Interviewer: The target is the ENTH domain of human Huntingtin-interacting protein 1-related protein: EREQFDKTQAISISKAINTQEAPVKEKHARRIILGTHHEKGAFTFWSYAIGLPLPSSSILSWKFCHVLHKVLRDGHPNVLHDCQRYRSNIREIGDLWGHLHDRYGQLVNVYTKLLLTKISFHLKHPQFP

The starting minibinder is: MIFTSEQLRSMDIIQLGEAGVRLVQALSEASGEEAREIKREIAEVSALLKNLPLDSPLIKQEIDHFADGLVRH

Here is the predicted structure of the unmutated complex.
Amino acid sequence: EREQFDKTQAISISKAINTQEAPVKEKHARRIILGTHHEKGAFTFWSYAIGLPLPSSSILSWKFCHVLHKVLRDGHPNVLHDCQRYRSNIREIGDLWGHLHDRYGQLVNVYTKLLLTKISFHLKHPQFP
Amino acid sequence: MIFTSEQLRSMDIIQLGEAGVRLVQALSEASGEEAREIKREIAEVSALLKNLPLDSPLIKQEIDHFADGLVRH
């Protein structure tokens, strides 16, 4: 049922994308990826991800980039179009961290540039893997 | 060729990341021999990133994932 799906995805997102200085656990990322195949897109992912307080933690922002990257690579093909809607959100968090003297923040800036490049590239050239 | 191997080997983690993004962007506009050369540079950036001596498991995971993302579209 839709309510159970949303709840399960919210739990997986919160466990994958958190402020703890420890690697993202692959089982939580995998559940998010499988969820995109279930709903044929990334609507549920973004409905919870957009509410994350990304500006409050570079670690949180890093894990967001990590999970989003996996969603783009391994998720349902429709996630590309859903992610396109949020390009400004991705750019804003990268720009925020790029203007700070935070070592981890500089890495977030670089990573968001890669993600934006991949989103634009695949929208323009869907024939490339 | 956008970067020489000597240039890439002298870069720190941020410089390598930025170089990687620059190369991926350049690849999107390239064809033929130019594209093949850019792909070789991307592979070198990816290898350099993966071989950095990183002491944080979180940073290591992220950098490895980033580096793989440079090579695979």

Designer: Every structure and binding effect discussed here is inferred by computation, not observed in an experiment.

Interviewer: The first candidate is Glu18Met, in binder helix 2, where the glutamate only grazes target Val110. What happens?

Designer: It outperforms the starting design in silico and becomes the baseline. Methionine lies against target Val110 and Lys113, probably offering their hydrocarbon portions a better partner than a carboxylate does.

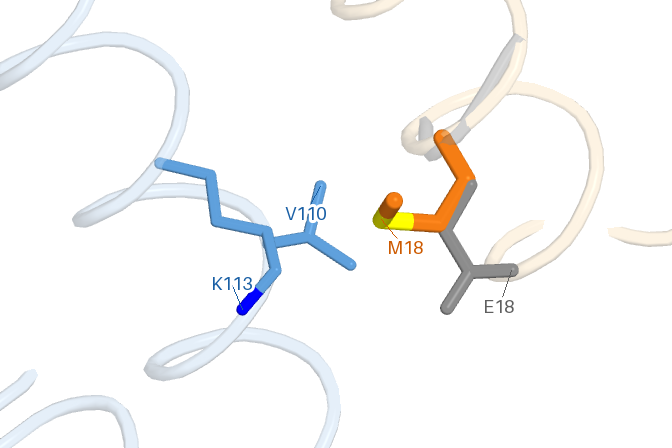
Glu18Met beside target Val110 and Lys113, with the old side chain gray, the new one orange and target residues blue. Here and below, any dashes link polar atoms that lie close in one sampled model; the text counts only contacts that most of the models share.

Interviewer: What about Ser28Ile with Leu58Phe? The serine, in helix 2, touches target Phe121; the leucine, in helix 4, meets target Glu21, Ala22, Ile59, Trp62 and Lys63.

Designer: Predicted binding is about the same, so neither edit stays. Isoleucine still touches Phe121, and phenylalanine keeps the leucine's partners except Glu21. The larger side chains seem to find little new surface.

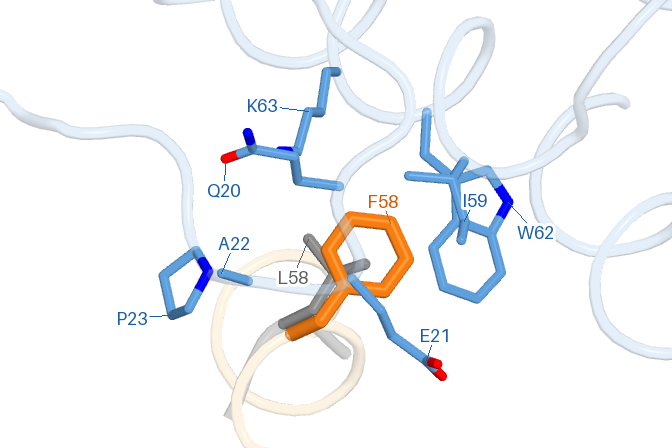
Leu58Phe with target Glu21, Ala22, Ile59, Trp62 and Lys63.

Interviewer: Binder Gly17, in helix 2, scarcely reaches target Val110. How does Gly17Val fare?

Designer: It underperforms the baseline by a wide margin in silico and is dropped. No reliable bound arrangement emerges, so contacts cannot explain the result. One possibility is that valine, which branches right beside the backbone, fits this helical position poorly.

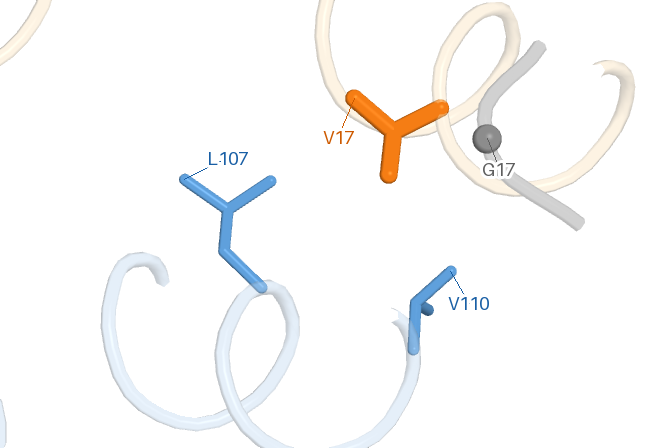
Gly17Val with target Leu107 and Val110.

Interviewer: Take Gln61Tyr with Arg72Tyr. The helix 4 glutamine touches target Pro23, Val24 and His66, and hydrogen-bonds to Glu26 and the Val24 backbone. The arginine, in the binder's tail, lies against the like-charged target Arg73, while its backbone bonds to target Lys118.

Designer: The pair is predicted to weaken binding, and the baseline stands. Binder Tyr61 keeps the Glu26 bond but loses target Val24. Binder Tyr72 keeps its backbone bond and leaves Arg73. Losing Val24 may outweigh any relief from repulsion, though neither edit is isolated.

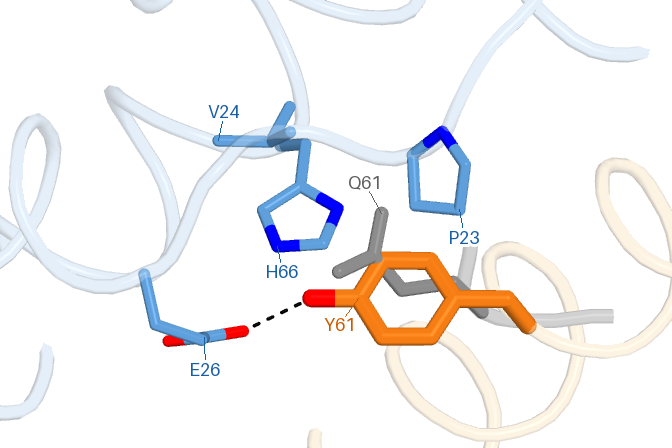
Gln61Tyr with target Pro23, Val24, Glu26 and His66.

Interviewer: And Glu62Asp, which shortens a helix 4 side chain resting on target Trp62 and His66?

Designer: It slightly underperforms in silico and is set aside. Aspartate adds hydrogen bonds to both residues, but binder Ser28 loses target Phe121, and binder Leu58 loses target Ile59. The shorter reach may shift the binder, trading packing for polar contacts.

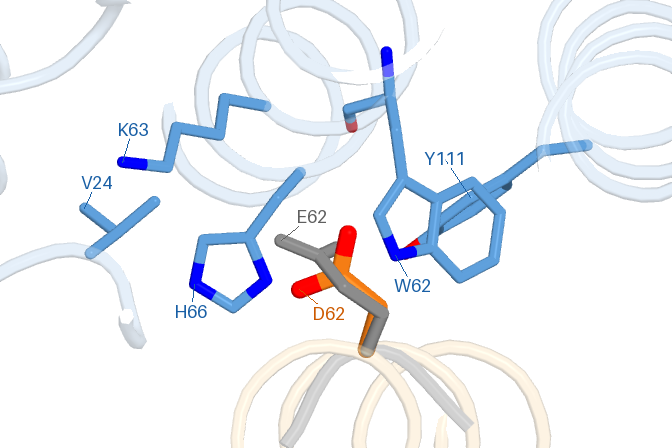
Glu62Asp with target Trp62, His66 and their neighbors.

Interviewer: Ile59Val and His65Asn both fall in helix 4. The isoleucine touches target Tyr104; the histidine meets target His66, His69 and Lys70, hydrogen-bonding to His69. What is the result?

Designer: Together they are predicted to strengthen binding, and both enter the baseline. Valine retains Tyr104, while asparagine hydrogen-bonds to target His66, His69 and Tyr111. An amide can both donate and accept hydrogen bonds, which plausibly suits this polar patch, but the credit belongs to the pair.

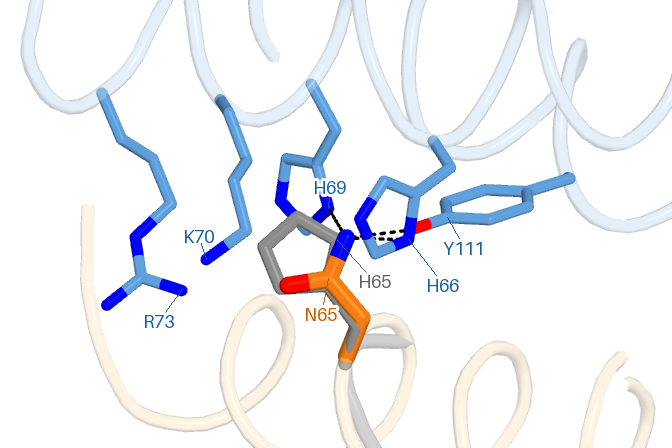
His65Asn with target His66, His69, Lys70 and Tyr111.

Interviewer: In helix 2, Ile14 contacts target Gln106 and Leu107, and Gln25 touches and hydrogen-bonds to target Thr117. What do Ile14Leu and Gln25Thr do?

Designer: They leave predicted binding essentially level, and neither is kept. Leucine has the same partners, while the shorter threonine loses the hydrogen bond. Binder Val24 settles against target Leu114 and Thr117, perhaps compensating.

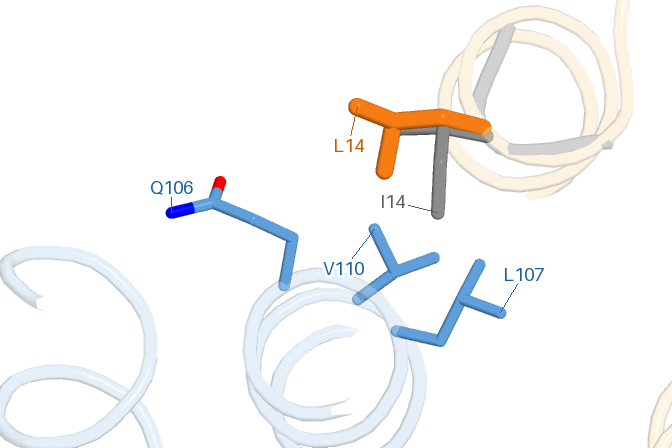
Ile14Leu with target Gln106, Leu107 and Val110.

Interviewer: How about Gln61Trp alone? That glutamine sits against target Pro23, Val24 and His66, bonding to Glu26 and the Val24 backbone.

Designer: It is predicted to weaken binding sharply and is discarded. Tryptophan preserves the packing but makes neither hydrogen bond. Tyrosine also loses the bond to the target's Val24 backbone, which suggests that this site needs a well-placed amide more than an aromatic surface.

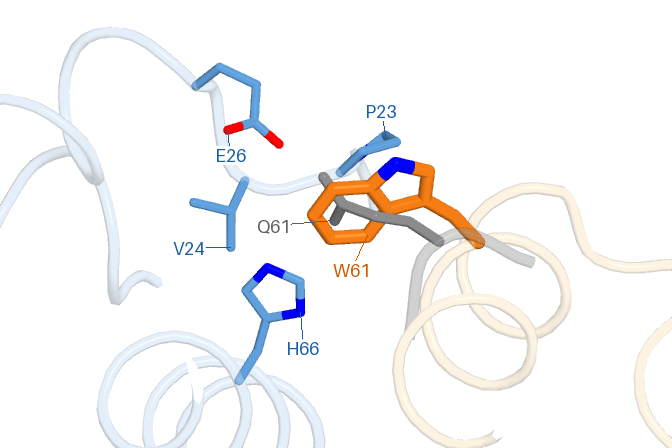
Gln61Trp with target Pro23, Val24, Glu26 and His66.

Interviewer: Val21Ile enlarges a helix 2 residue lying against target Lys113 and Leu114. Does that matter?

Designer: Hardly, in silico, so valine stays. Isoleucine keeps those partners and also reaches target Val110. The position apparently tolerates an extra carbon without profiting from it.

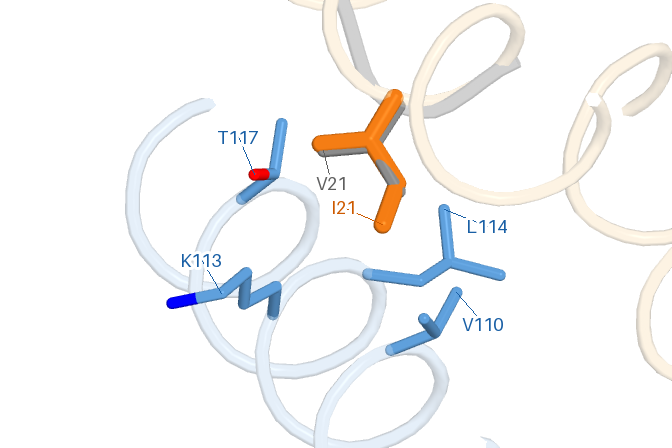
Val21Ile with target Val110, Lys113 and Leu114.

Interviewer: Consider Asn65Gln with His73Val. The asparagine hydrogen-bonds to target His66, His69 and Tyr111. The histidine, at the binder's tip, only brushes target Arg73, Lys118, Phe121 and His122.

Designer: This candidate outperforms the baseline in silico and replaces it. Glutamine bonds to target Tyr111 and His66, including the latter's backbone, and touches Lys70, though the His69 bond goes. Valine rests on target Lys118 and Phe121, with its backbone bonding to His122. Binder Leu27 also reaches Phe121. A better-seated tail may contribute, but this comparison cannot separate the edits.

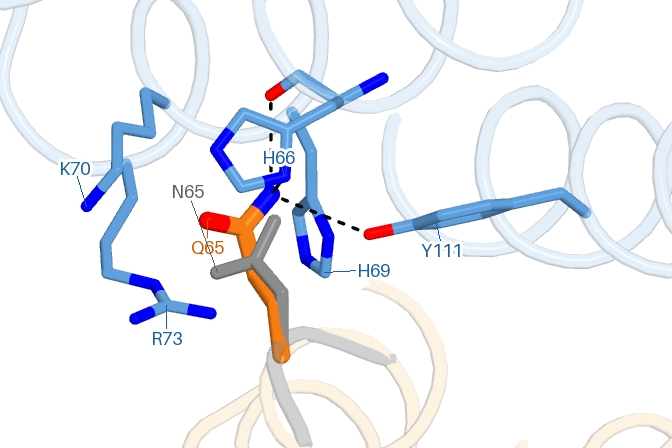
Asn65Gln with target His66, His69, Lys70 and Tyr111.

Interviewer: Val73His restores the histidine while keeping binder Gln65. What follows from replacing the valine that lies on target Lys118 and Phe121?

Designer: The reversal underperforms in silico, so valine remains. Histidine keeps Phe121 and the backbone bond to target His122 but no longer packs against Lys118, and binder Leu27 loses Phe121. This isolates a predicted benefit of valine over histidine, probably from nonpolar packing.

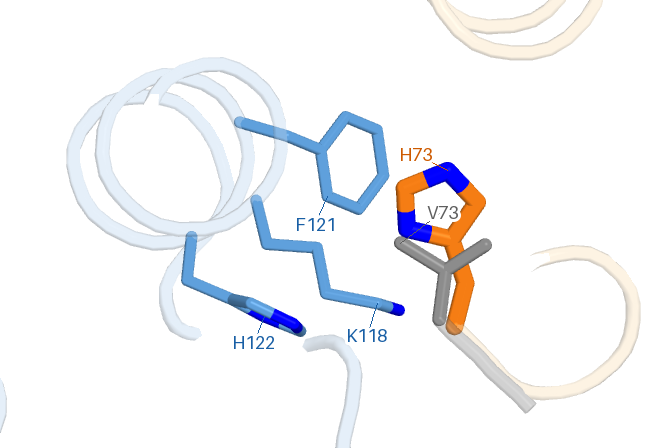
Val73His with target Lys118, Phe121 and His122.

Interviewer: What of Leu58Ile with Gln65Tyr? The leucine now touches target Glu21 and Ala22, while the glutamine bonds to target His66 and Tyr111 and contacts Lys70.

Designer: The candidate roughly ties the baseline in silico and is not adopted. Isoleucine meets target Ala22, Trp62, Lys63 and Tyr104. Tyrosine spreads over target His66, His69, Lys70 and Arg73 without the glutamine's hydrogen bonds. Added packing and lost bonds may cancel.

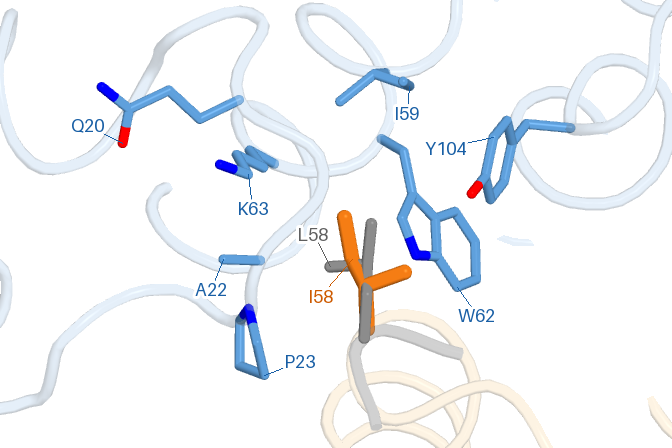
Leu58Ile with target Ala22, Trp62, Lys63 and Tyr104.

Interviewer: Gly17Tyr comes with Val73Trp. The glycine just skims target Val110; the valine contacts target Lys118 and Phe121, with a backbone bond to His122. How do they fare?

Designer: They are predicted to strengthen binding, and both are carried forward. Tyrosine covers target Leu107 and Val110. Tryptophan leaves Phe121 to lie among target Leu72, Arg73, Lys118, Ile119 and His122, its backbone bonding to His69. Both rings plausibly bury more surface, though their shares are unknown. Binder position 17 evidently has room, so valine's earlier trouble may reflect shape more than size.

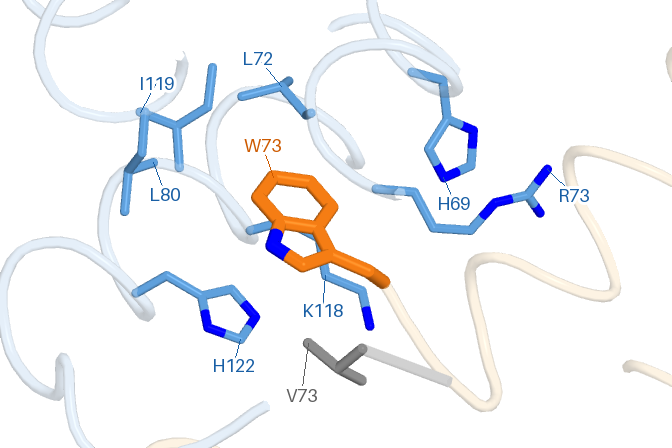
Val73Trp with target His69, Leu72, Arg73, Lys118, Ile119 and His122.

Interviewer: The binder's own Val24, in helix 2, touches target Leu114. What does Val24Phe change?

Designer: Predicted binding barely moves, and the baseline holds. Phenylalanine gives up Leu114 for target Thr117, Lys118 and Phe121, seemingly an even exchange.

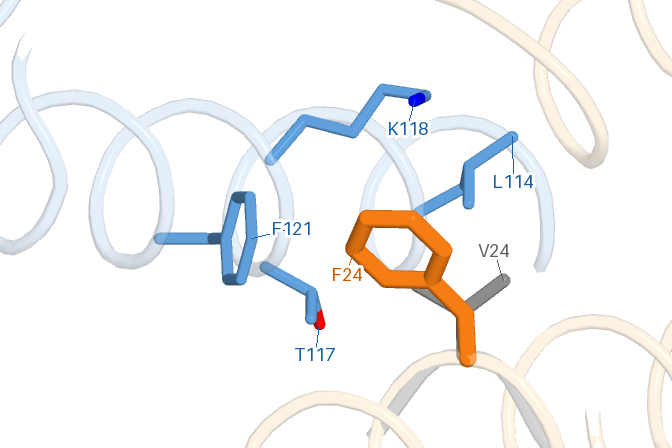
Val24Phe with target Leu114, Thr117, Lys118 and Phe121.

Interviewer: And Gly69Ser with Trp73Val? The helix 4 glycine bonds through its backbone to target Lys118, and the tryptophan lies among target Leu72, Arg73, Lys118, Ile119 and His122.

Designer: In silico, the pair underperforms heavily and is dropped. Serine keeps the backbone bond and touches target His69. Valine returns to target Phe121, making backbone bonds to Lys118 and His122 but abandoning the tryptophan's broad packing. That loss is a likely cause, although crowding by serine could also matter.

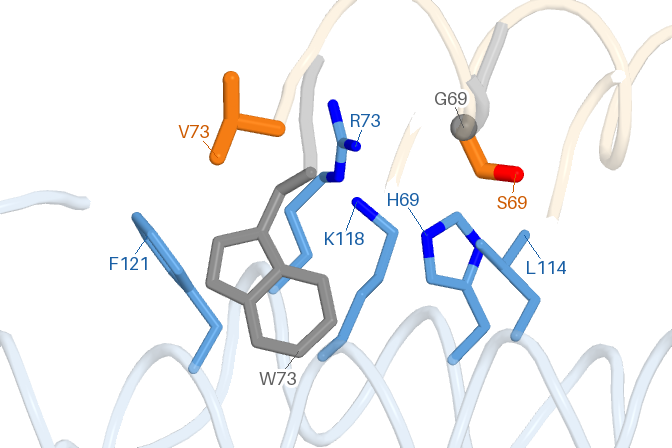
Trp73Val and Gly69Ser, with the old binder laid onto the new pose, beside target His69, Arg73, Lys118 and Phe121.

Interviewer: Binder Val21 now contacts target Val110 and Leu114, and binder Val59 contacts target Trp62 and Tyr104. What happens with Val21Tyr and Val59Phe?

Designer: They are predicted to weaken binding greatly, so both valines stay. Phenylalanine keeps the same partners, but tyrosine swaps target Leu114 for Lys113. Binder Ile14 loses target Leu107, and binder Gln25 loses target Thr117. The added bulk may displace helix 2, though either edit could be responsible.

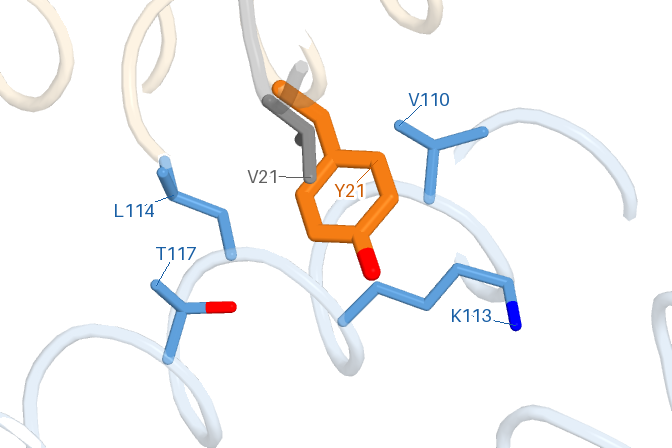
Val21Tyr with target Val110, Lys113, Leu114 and Thr117.

Interviewer: Which design comes out best overall?

Designer: The one carrying Gly17Tyr, Glu18Met, Ile59Val, His65Gln and His73Trp relative to the start. It far outperforms the starting design in silico, and its interface is predicted with confidence. Its sequence is: MIFTSEQLRSMDIIQLYMAGVRLVQALSEASGEEAREIKREIAEVSALLKNLPLDSPLVKQEIDQFADGLVRW

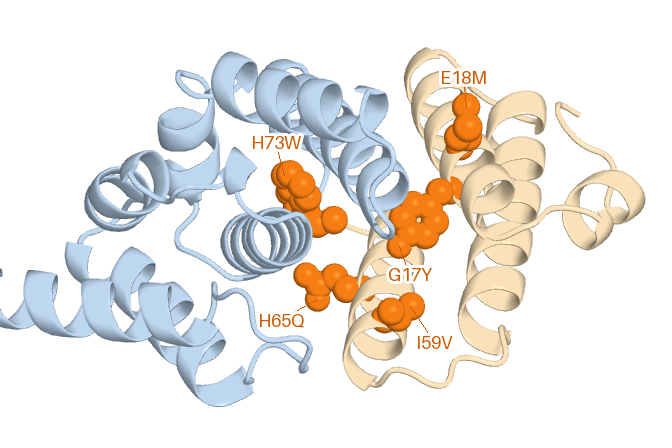
The whole final complex, with the target pale blue, the binder pale orange and side chains that differ from the start as orange spheres.

Interviewer: So what does this target want from a binder?

Designer: The predictions favor nonpolar cover for target Leu107, Val110 and Leu114, supplied by binder Ile14, Tyr17, Met18, Val21, Val24, Phe66 and Leu70. Methionine at 18 helps on its own, whereas positions 66 and 70 are never varied. Binder Leu58 and Val59 extend the packing toward target Ala22, Trp62 and Tyr104.

Along helix 4, they also favor polar groups of suitable reach: binder Gln61 for the target's Val24 backbone, glutamate slightly over aspartate at 62, and an amide at 65 for target His66 and Tyr111, although tyrosine there ties in a paired edit. At binder position 73, valine beats histidine, and the best design places tryptophan against target Leu72 and Ile119.

Interviewer: And what should a binder avoid?

Designer: The predictions disfavor valine at 17 and aromatic rings at 61. They also disfavor large rings at 21 and 59 together, and serine at 69 combined with a return to valine at 73. Extra contacts alone are a poor guide: several candidates touch more of the target with no predicted gain, so each new contact has to be weighed against what it displaces.